User: The target is a bacterial SnoaL-like domain-containing protein.

Target sequence: MSDNDVRQFGIHVYDQWTAMWNGDLDLAEKIMAPEFVLRYAQAGTEAFDDVRTPQQLADIIAAWHRGRRGLRFVTEGSAVVDLALVDGTPTGLVARPYLATVPDEDGRPVARSGTDTLRITGGLISEVWSVSSGAAGRTFYR

Starting minibinder: RKMTEEEEKEFKKEFKKFIKKMKIKSEDEKEAAAAAYAFMKEDMEEGIPRNPDILFAAYFVNFQFFDGPDASSADYKDKRDKALEEVKDLFEDD

Modelled complex:
């Protein structure tokens, strides 16, 4: 696997992480390590410290979509990919900005910017650092 | 299907554990927690119960993260307000 192939793997894994958050929940078992750690900094996420399995993460995402129809995540900016092959598998970190949106009462997007950092171990996501703006913050590009 | 009285008692007990763990105090937090209660109650009645404290947190974070009404849920405010009245005493000390 070339250096460009390793970088493209990182970009692809982040795209799958985004697709999972957009409701492709079967991806959870495919991209997440069997046990992983979430480190979310957003207010109220203390219970996410107890999440360890792909099914638990899929359940969170499903609840977000049940609670907010029209929820959409898109990547918004360049990926930072720091991966290398360790025993033949990509290992390291991938980070990227994102935008999360839902429609308001008038159909206009309410948006929040954030960035996630994904630890990749043996080609699977094993640890996630997540931070985002809150209601009092602003978006990166809007 | 509606919860039995025993199921509802246990559900409120789990909710009380959640709001105590999260140290919910502000009116904005109470409103988000009440909305989480309402959505969780519907999930329970539809047979989707897993890891209740994790799911309460999922809804709570979502409802705080996107401040304002959910236009895709026409009855969000009604669900929140009914739930808040139903659980208002659970925000008090034992």
């Amino acid at each position: 696997m070339s250096d460009n192939d390793v970088r493209q793997f990182g970009i692809h894994v982040y795209d799958q992480w985004t697709a999972m958050w957009n409701g492709d929940l079967d991806l959870a078992e495919k991209i997440m390590a069997p046990e992983f750690v979430l480190r979310y900094a957003q207010a109220g996420t203390e219970a996410f410290d107890d999440v360890r399995t792909p099914q638990q993460l899929a359940d969170i995402i499903a609840a977000w979509h049940r609670g907010r129809r029209g929820l959409r995540f898109v990547t918004e900016g360049s990926a930072v990919v720091d991966l290398a092959l360790v025993d033949g598998t990509p290992t390291g970190l991938v980070a990227r900005p994102y935008l999360a949106t839902v429609p308001d009462e008038d159909g206009r997007p309410v948006a929040r910017s954030g960035t996630d950092t994904l630890r990749i171990t043996g080609g699977l996501i094993s640890e996630v650092w997540s931070v985002s703006s809150g209601a009092a913050g602003r978006t990166f590009y809007r | 299907r509606k919860m039995t009285e025993e199921e509802e008692k246990e559900f409120k007990k789990e909710f009380k554990k959640f709001i105590k763990k999260m140290k919910i105090k502000s009116e904005d937090e109470k409103e988000a927690a009440a909305a989480a209660y309402a959505f969780m109650k519907e999930d329970m009645e539809e047979g989707i119960p897993r890891n209740p404290d994790i799911l309460f947190a999922a809804y709570f974070v979502n409802f705080q993260f996107f401040d304002g009404p959910d236009a895709s849920s026409a009855d969000y405010k009604d669900k929140r307000d009914k739930a808040l009245e139903e659980v208002k005493d659970l925000f008090e000390d034992d």

All structures and binding changes here are computed predictions, not measurements.

The first trial makes the binder substitutions I54V, A58L, F66Q and D70K. In helix 3, I54 and A58 share target I60, while F66 lies against target R68, V102 and R112; loop residue D70 also meets that R68. Would ordering this give me a better binder?

Expert: No, a far worse one is predicted. It has no reliable placement on the target, so no single substitution can be blamed. The starting design remains the reference, meaning the best design so far.

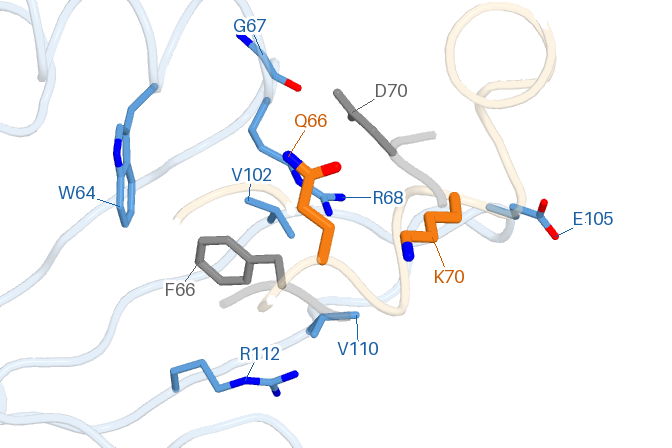
F66Q and D70K overlaid on the reference pose near target R68, V102 and R112, with old side chains gray, new ones orange and target residues blue. These views use one predicted model apiece and draw its polar contacts as dashes; the text follows the consensus of the predictions, so the two can differ.

User: Next come A58Y, F60Q, Q64I and F65Q in helix 3. A58 touches target I60, F60 target G44, and F65 target W64, R112 and S132, while Q64 grazes target A43. Is this favourable or unfavourable?

Expert: Strongly unfavourable in the prediction. No dependable complex emerges, leaving no contacts to explain the loss.

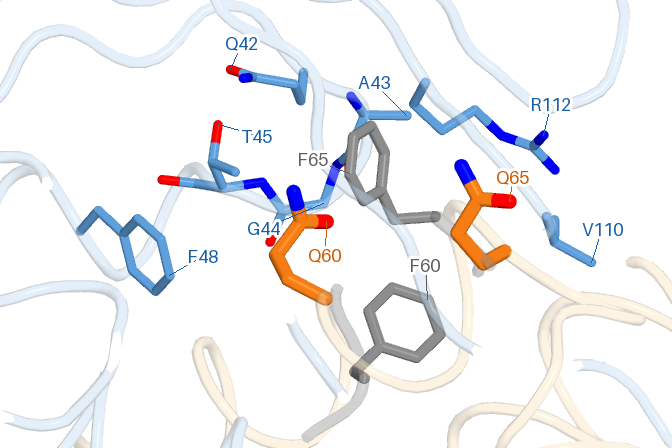
F65Q and F60Q overlaid on the reference pose near target Q42, G44 and R112.

User: Binder loop residue R50 rests against target Q55 and forms a salt bridge with target D59. Does R50G strengthen the binder's hold?

Expert: Yes, predicted binding strengthens, and R50G enters the reference. G50 only brushes target D59, but binder I48 now reaches target R66. Glycine's flexibility may let the loop settle in a way that outweighs the lost salt bridge.

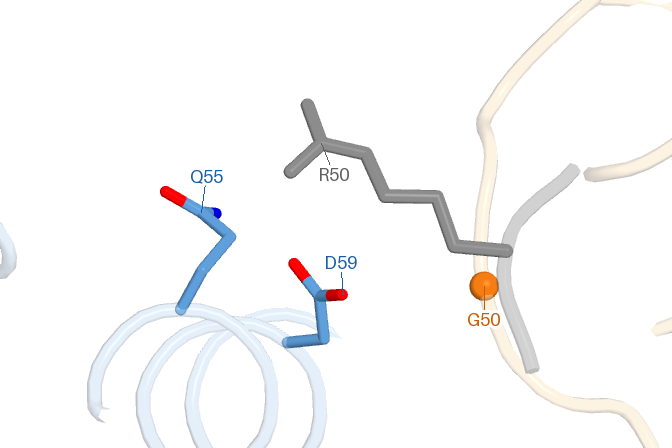
R50G beside target Q55 and D59.

User: D67, in the loop after helix 3, skims target R68, R112 and A135. If the binder carried D67Y, would binding get stronger?

Expert: No, it is expected to stay about the same. Y67 gains a backbone hydrogen bond to target R112, and binder F63 meets target R68, but these bring no clear benefit. The reference keeps D67.

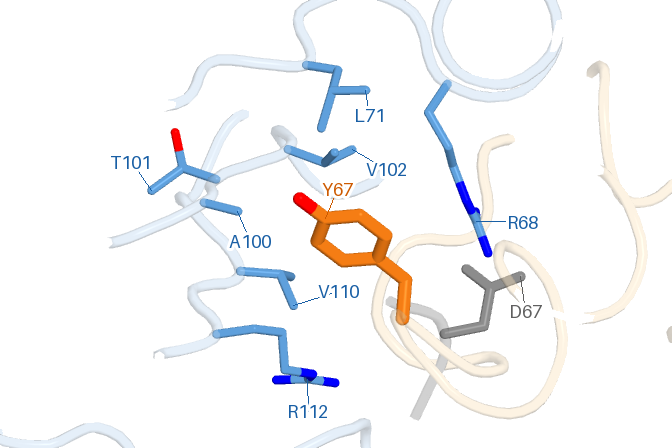
D67Y near target R68, V102 and R112.

User: Take I54V, A57G and F66Y in helix 3, with A71L in the following loop. I54 contacts target V51 and I60, A57 grazes target F48, and F66 nestles among target W64, L71, A100 and V102. A71 has no stable partner. Will the target be bound less tightly?

Expert: Yes, less tightly by prediction, so the reference stands. Y66 keeps target W64 and R112 but loses target L71, A100 and V102, while binder L71 picks up target R68. The added hydroxyl may suit that nonpolar patch poorly, though its effect is not isolated.

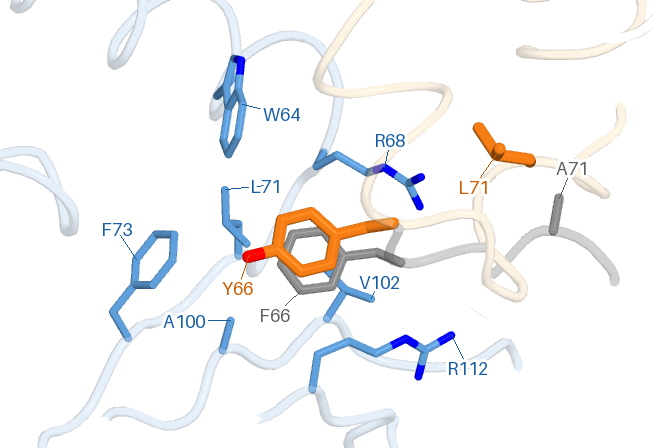
F66Y and A71L near target W64, R68, L71 and V102.

User: Binder D53, in helix 3, lightly touches target A47. Estimate whether D53Y improves, impairs or maintains binding.

Expert: It likely maintains predicted binding, and the reference is unchanged. Tyrosine makes the same faint contact, suggesting a peripheral position.

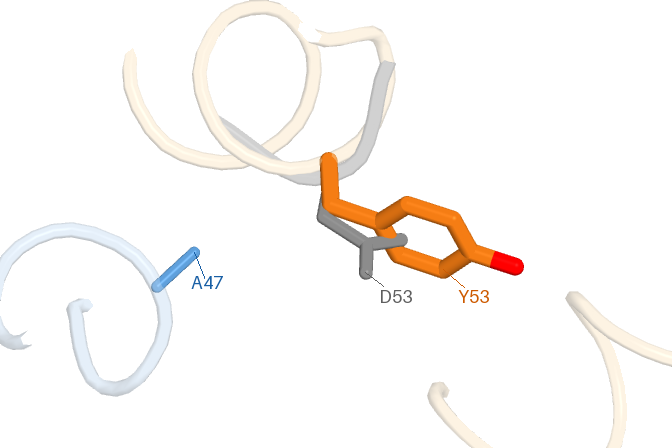
D53Y beside target A47.

User: Consider F39Y in helix 2 with A57F, N62H and F65Y in helix 3. F39 lies on target R66 and G67, A57 skims target F48, N62 hydrogen-bonds to the backbone of target W64, and F65 has a backbone hydrogen bond to target R112. Would I get a better binder by ordering this?

Expert: No, it is predicted to be much worse, with no trustworthy binding arrangement. All four side chains grow, so crowding is plausible but cannot be located.

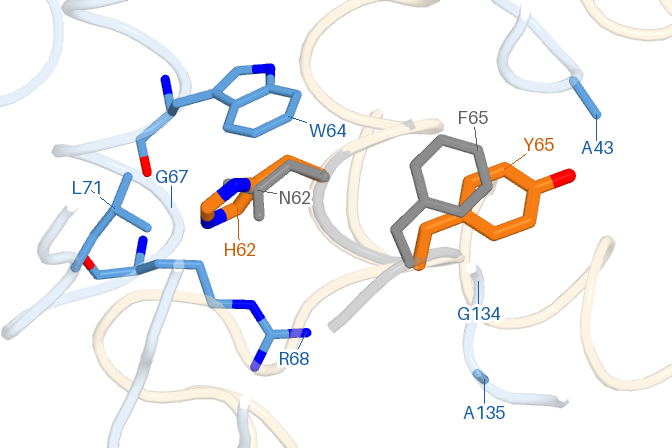
F65Y and N62H overlaid on the reference pose near target W64, R68 and A135.

User: Binder A57 makes only glancing contact with target G44, A47 and F48. State whether A57I alone is favourable or unfavourable.

Expert: Very unfavourable, as modelled. The binder no longer docks convincingly. Alanine's light contacts probably reflect a tight gap with no room for a branched side chain.

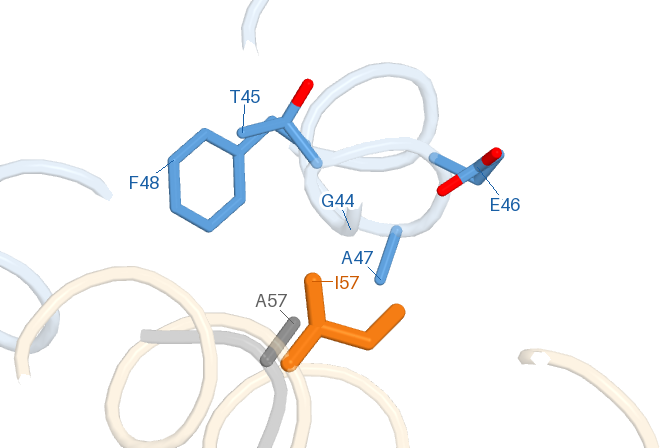
A57I overlaid on the reference pose near target G44, A47 and F48.

User: Its neighbour A58 sits against target I60 and has a backbone hydrogen bond to target W64. Does A58I strengthen the hold?

Expert: No, predicted binding gets far weaker, again without a reliable placement. Helix 3 seems to lie too close to the target for added bulk here, which also fits the trials containing A58L and A58Y.

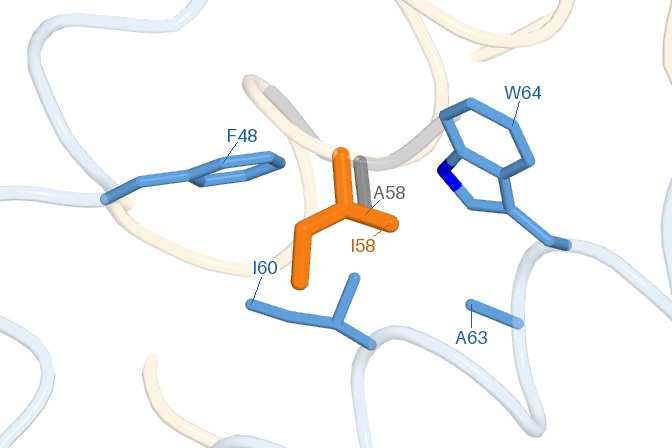
A58I overlaid on the reference pose near target F48, I60 and W64.

User: Now K21R, V61S, D70G and A71L. V61, in helix 3, touches target G44, T45 and W64; K21 in helix 1 and the two loop residues have no lasting contacts in the reference. With these, would binding get stronger?

Expert: Yes, it is predicted to get stronger, and all four join the reference. R21 contacts target A47 and forms a salt bridge with target D50. S61 hydrogen-bonds to target W64, and binder L71 reaches target V110. The new polar pairings may help, but the credit cannot be divided, and A71L also appears in an earlier losing trial.

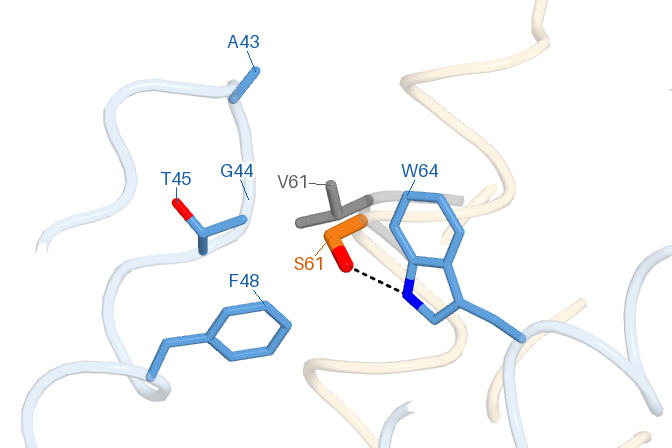
V61S near target G44, T45 and W64.

User: Try G50T, S61Y, F66M and L71M on the binder. G50 grazes target D59, S61 bonds to target W64, F66 fills the patch around target L71 and V102, and binder L71 meets target V110. Will the target be held less tightly?

Expert: Yes, far less tightly in the prediction. Y61 gains broad contact and hydrogen bonds to target Q42 and S132, yet M66 loses target W64, L71 and T101. Losing the ring at binder position 66 may outweigh those gains, though the other substitutions could contribute.

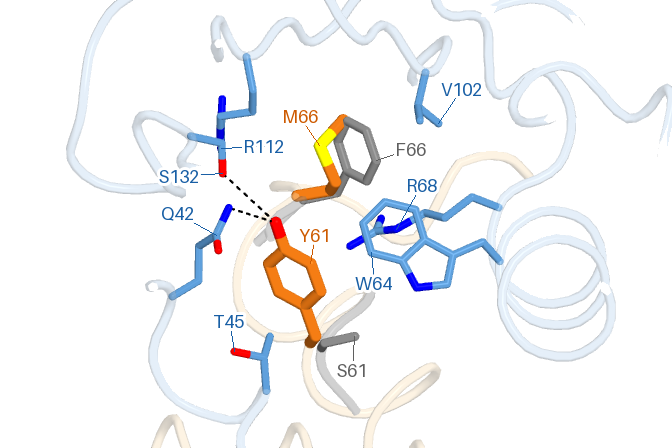
F66M and S61Y near target Q42, W64, V102 and S132.

User: Binder Y59, in helix 3, covers target A63, R66 and G67 and hydrogen-bonds to that arginine. Does Y59D improve, impair or maintain binding, by your estimate?

Expert: It is expected to impair binding severely. D59 on the binder finds no steady partner, and binder R21 loses its salt bridge to target D50. Although its charge complements arginine, aspartate is probably too short and polar to replace the ring.

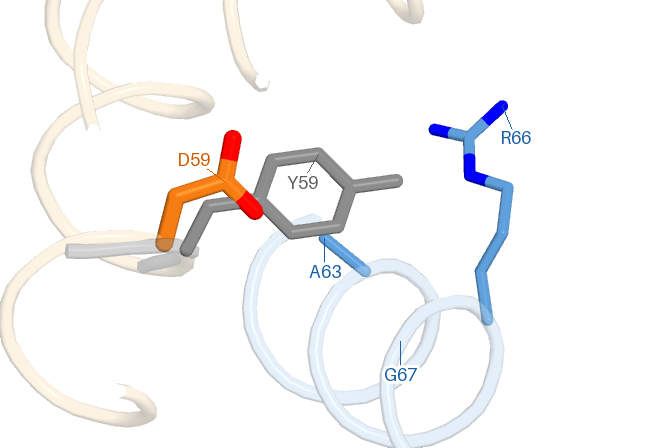
Y59D beside target A63, R66 and G67.

User: Next are M22A, F65D, P69A and S73K. M22 in helix 1 touches target G44 and E46, and F65 leans on target W64, A100, R112 and S132. Loop residue P69 and S73 in helix 4 lack stable contacts. Would ordering this give me a better binder?

Expert: Yes, a better one by prediction, and it becomes the reference. D65 hydrogen-bonds to target Q42 and keeps the backbone bond to target R112. A69 touches target V110 and makes a backbone hydrogen bond to target R68. A22 retains target G44, while K73 stays unengaged. Aspartate may suit the nearby glutamine and arginine, but no substitution is tested alone.

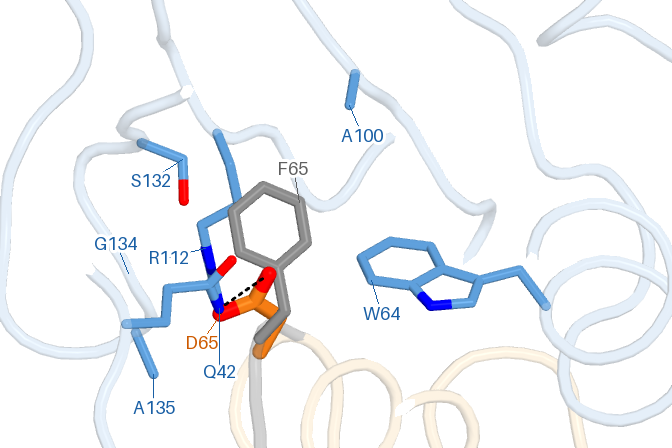
F65D near target Q42, W64 and R112.

User: Take F18Y and R21Q in helix 1, with A57G and F60L. F18 grazes target G44 and F60 rests on it; R21 engages target E46, A47 and D50, and A57 meets target F48. Favourable or unfavourable?

Expert: Markedly unfavourable, as computed. Y18 and Q21 make no steady contacts and G57 only skims the surface, although L60 keeps target G44. Losing both the salt bridge and alanine's methyl group is a plausible cause.

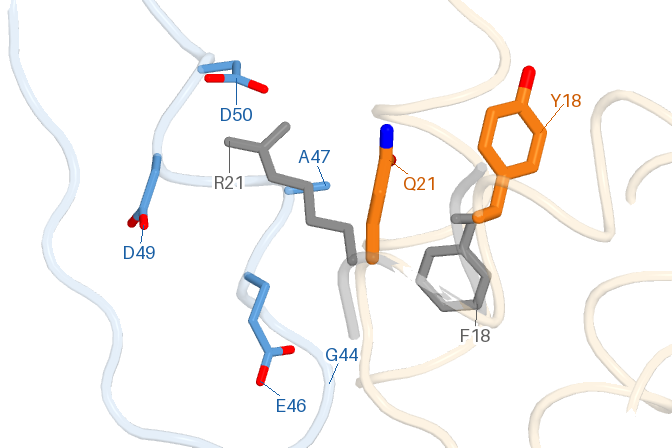
R21Q and F18Y near target G44, E46 and D50.

User: Consider A57L, Y59R, N62L and L71F on the binder. A57 touches target F48, Y59 hydrogen-bonds to target R66, and N62 to target R68, which binder L71 also brushes. Do these strengthen its grip?

Expert: No, modelled binding is far weaker, and no credible complex forms. Substitutions at binder positions 57 and 59 each do harm alone, making them reasonable suspects.

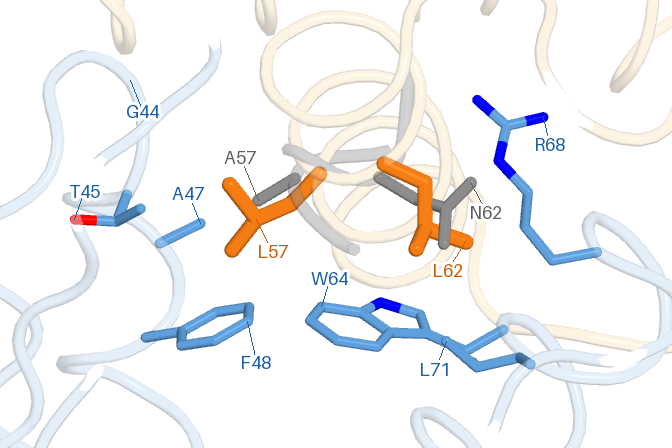
A57L and N62L overlaid on the reference pose near target F48, W64 and R68.

User: Now D43E in helix 2, with I54L, N62D and Q64D. D43 pairs with target R66, I54 contacts target F48, D50, V51 and I60, N62 meets target W64 and R68, and Q64 grazes target A135. If the binder carried these, would binding get stronger?

Expert: No, it is predicted to weaken greatly. E43 keeps its salt bridge and D62 forms one with target R68, but D62 loses target W64, and L54 loses target F48 and I60. Charge pairing apparently cannot make up for the lost packing, though the individual effects are unresolved.

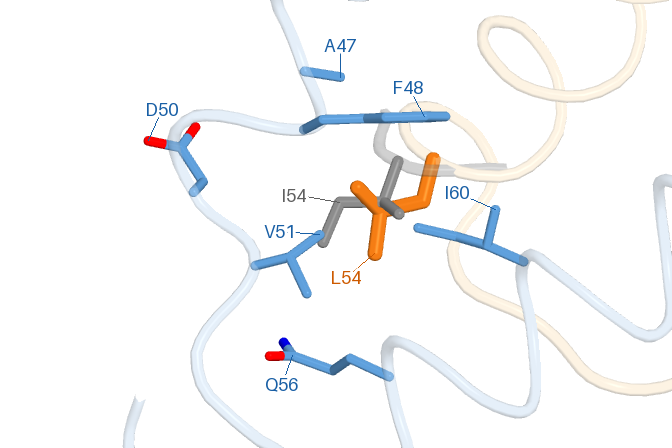
I54L near target F48, V51, Q56 and I60.

User: Which design is best overall, and what does this target want?

Expert: The current reference, predicted to bind far better than the start, with a confidently modelled interface. It carries K21R, M22A, R50G, V61S, F65D, P69A, D70G, A71L and S73K.

Final sequence: RKMTEEEEKEFKKEFKKFIKRAKIKSEDEKEAAAAAYAFMKEDMEEGIPGNPDILFAAYFSNFQDFDGAGLSKADYKDKRDKALEEVKDLFEDD

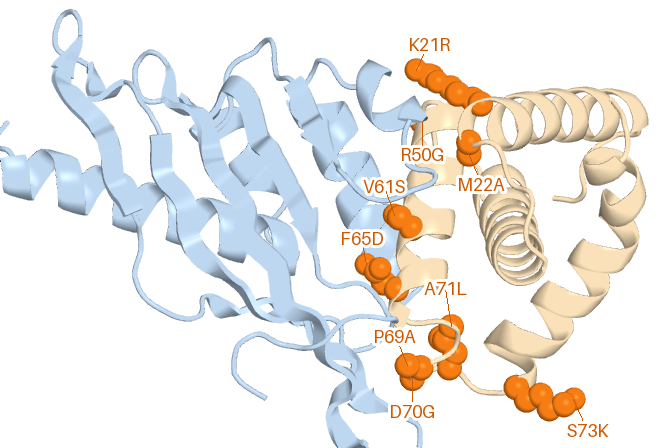
The final complex, with the target pale blue, the binder pale orange and side chains that differ from the start as orange spheres.

The predictions favour an interface carried by binder helix 3. It has I54 against target F48, V51 and I60, small alanines at binder positions 57 and 58, Y59 across target A63 and G67, N62 against target W64 and R68, and F66 on the patch around target A100 and V102. Single substitutions support the choices at 57, 58 and 59; the others rest on grouped changes.

Around this core, they favour glycine at binder position 50 and, less certainly, well-placed polar groups: R21 with target D50, D43 with target R66, S61 with target W64, and D65 with target Q42. They argue against adding bulk at binder positions 57 and 58, replacing Y59 or F66, and giving up snug packing for extra hydrogen bonds or salt bridges.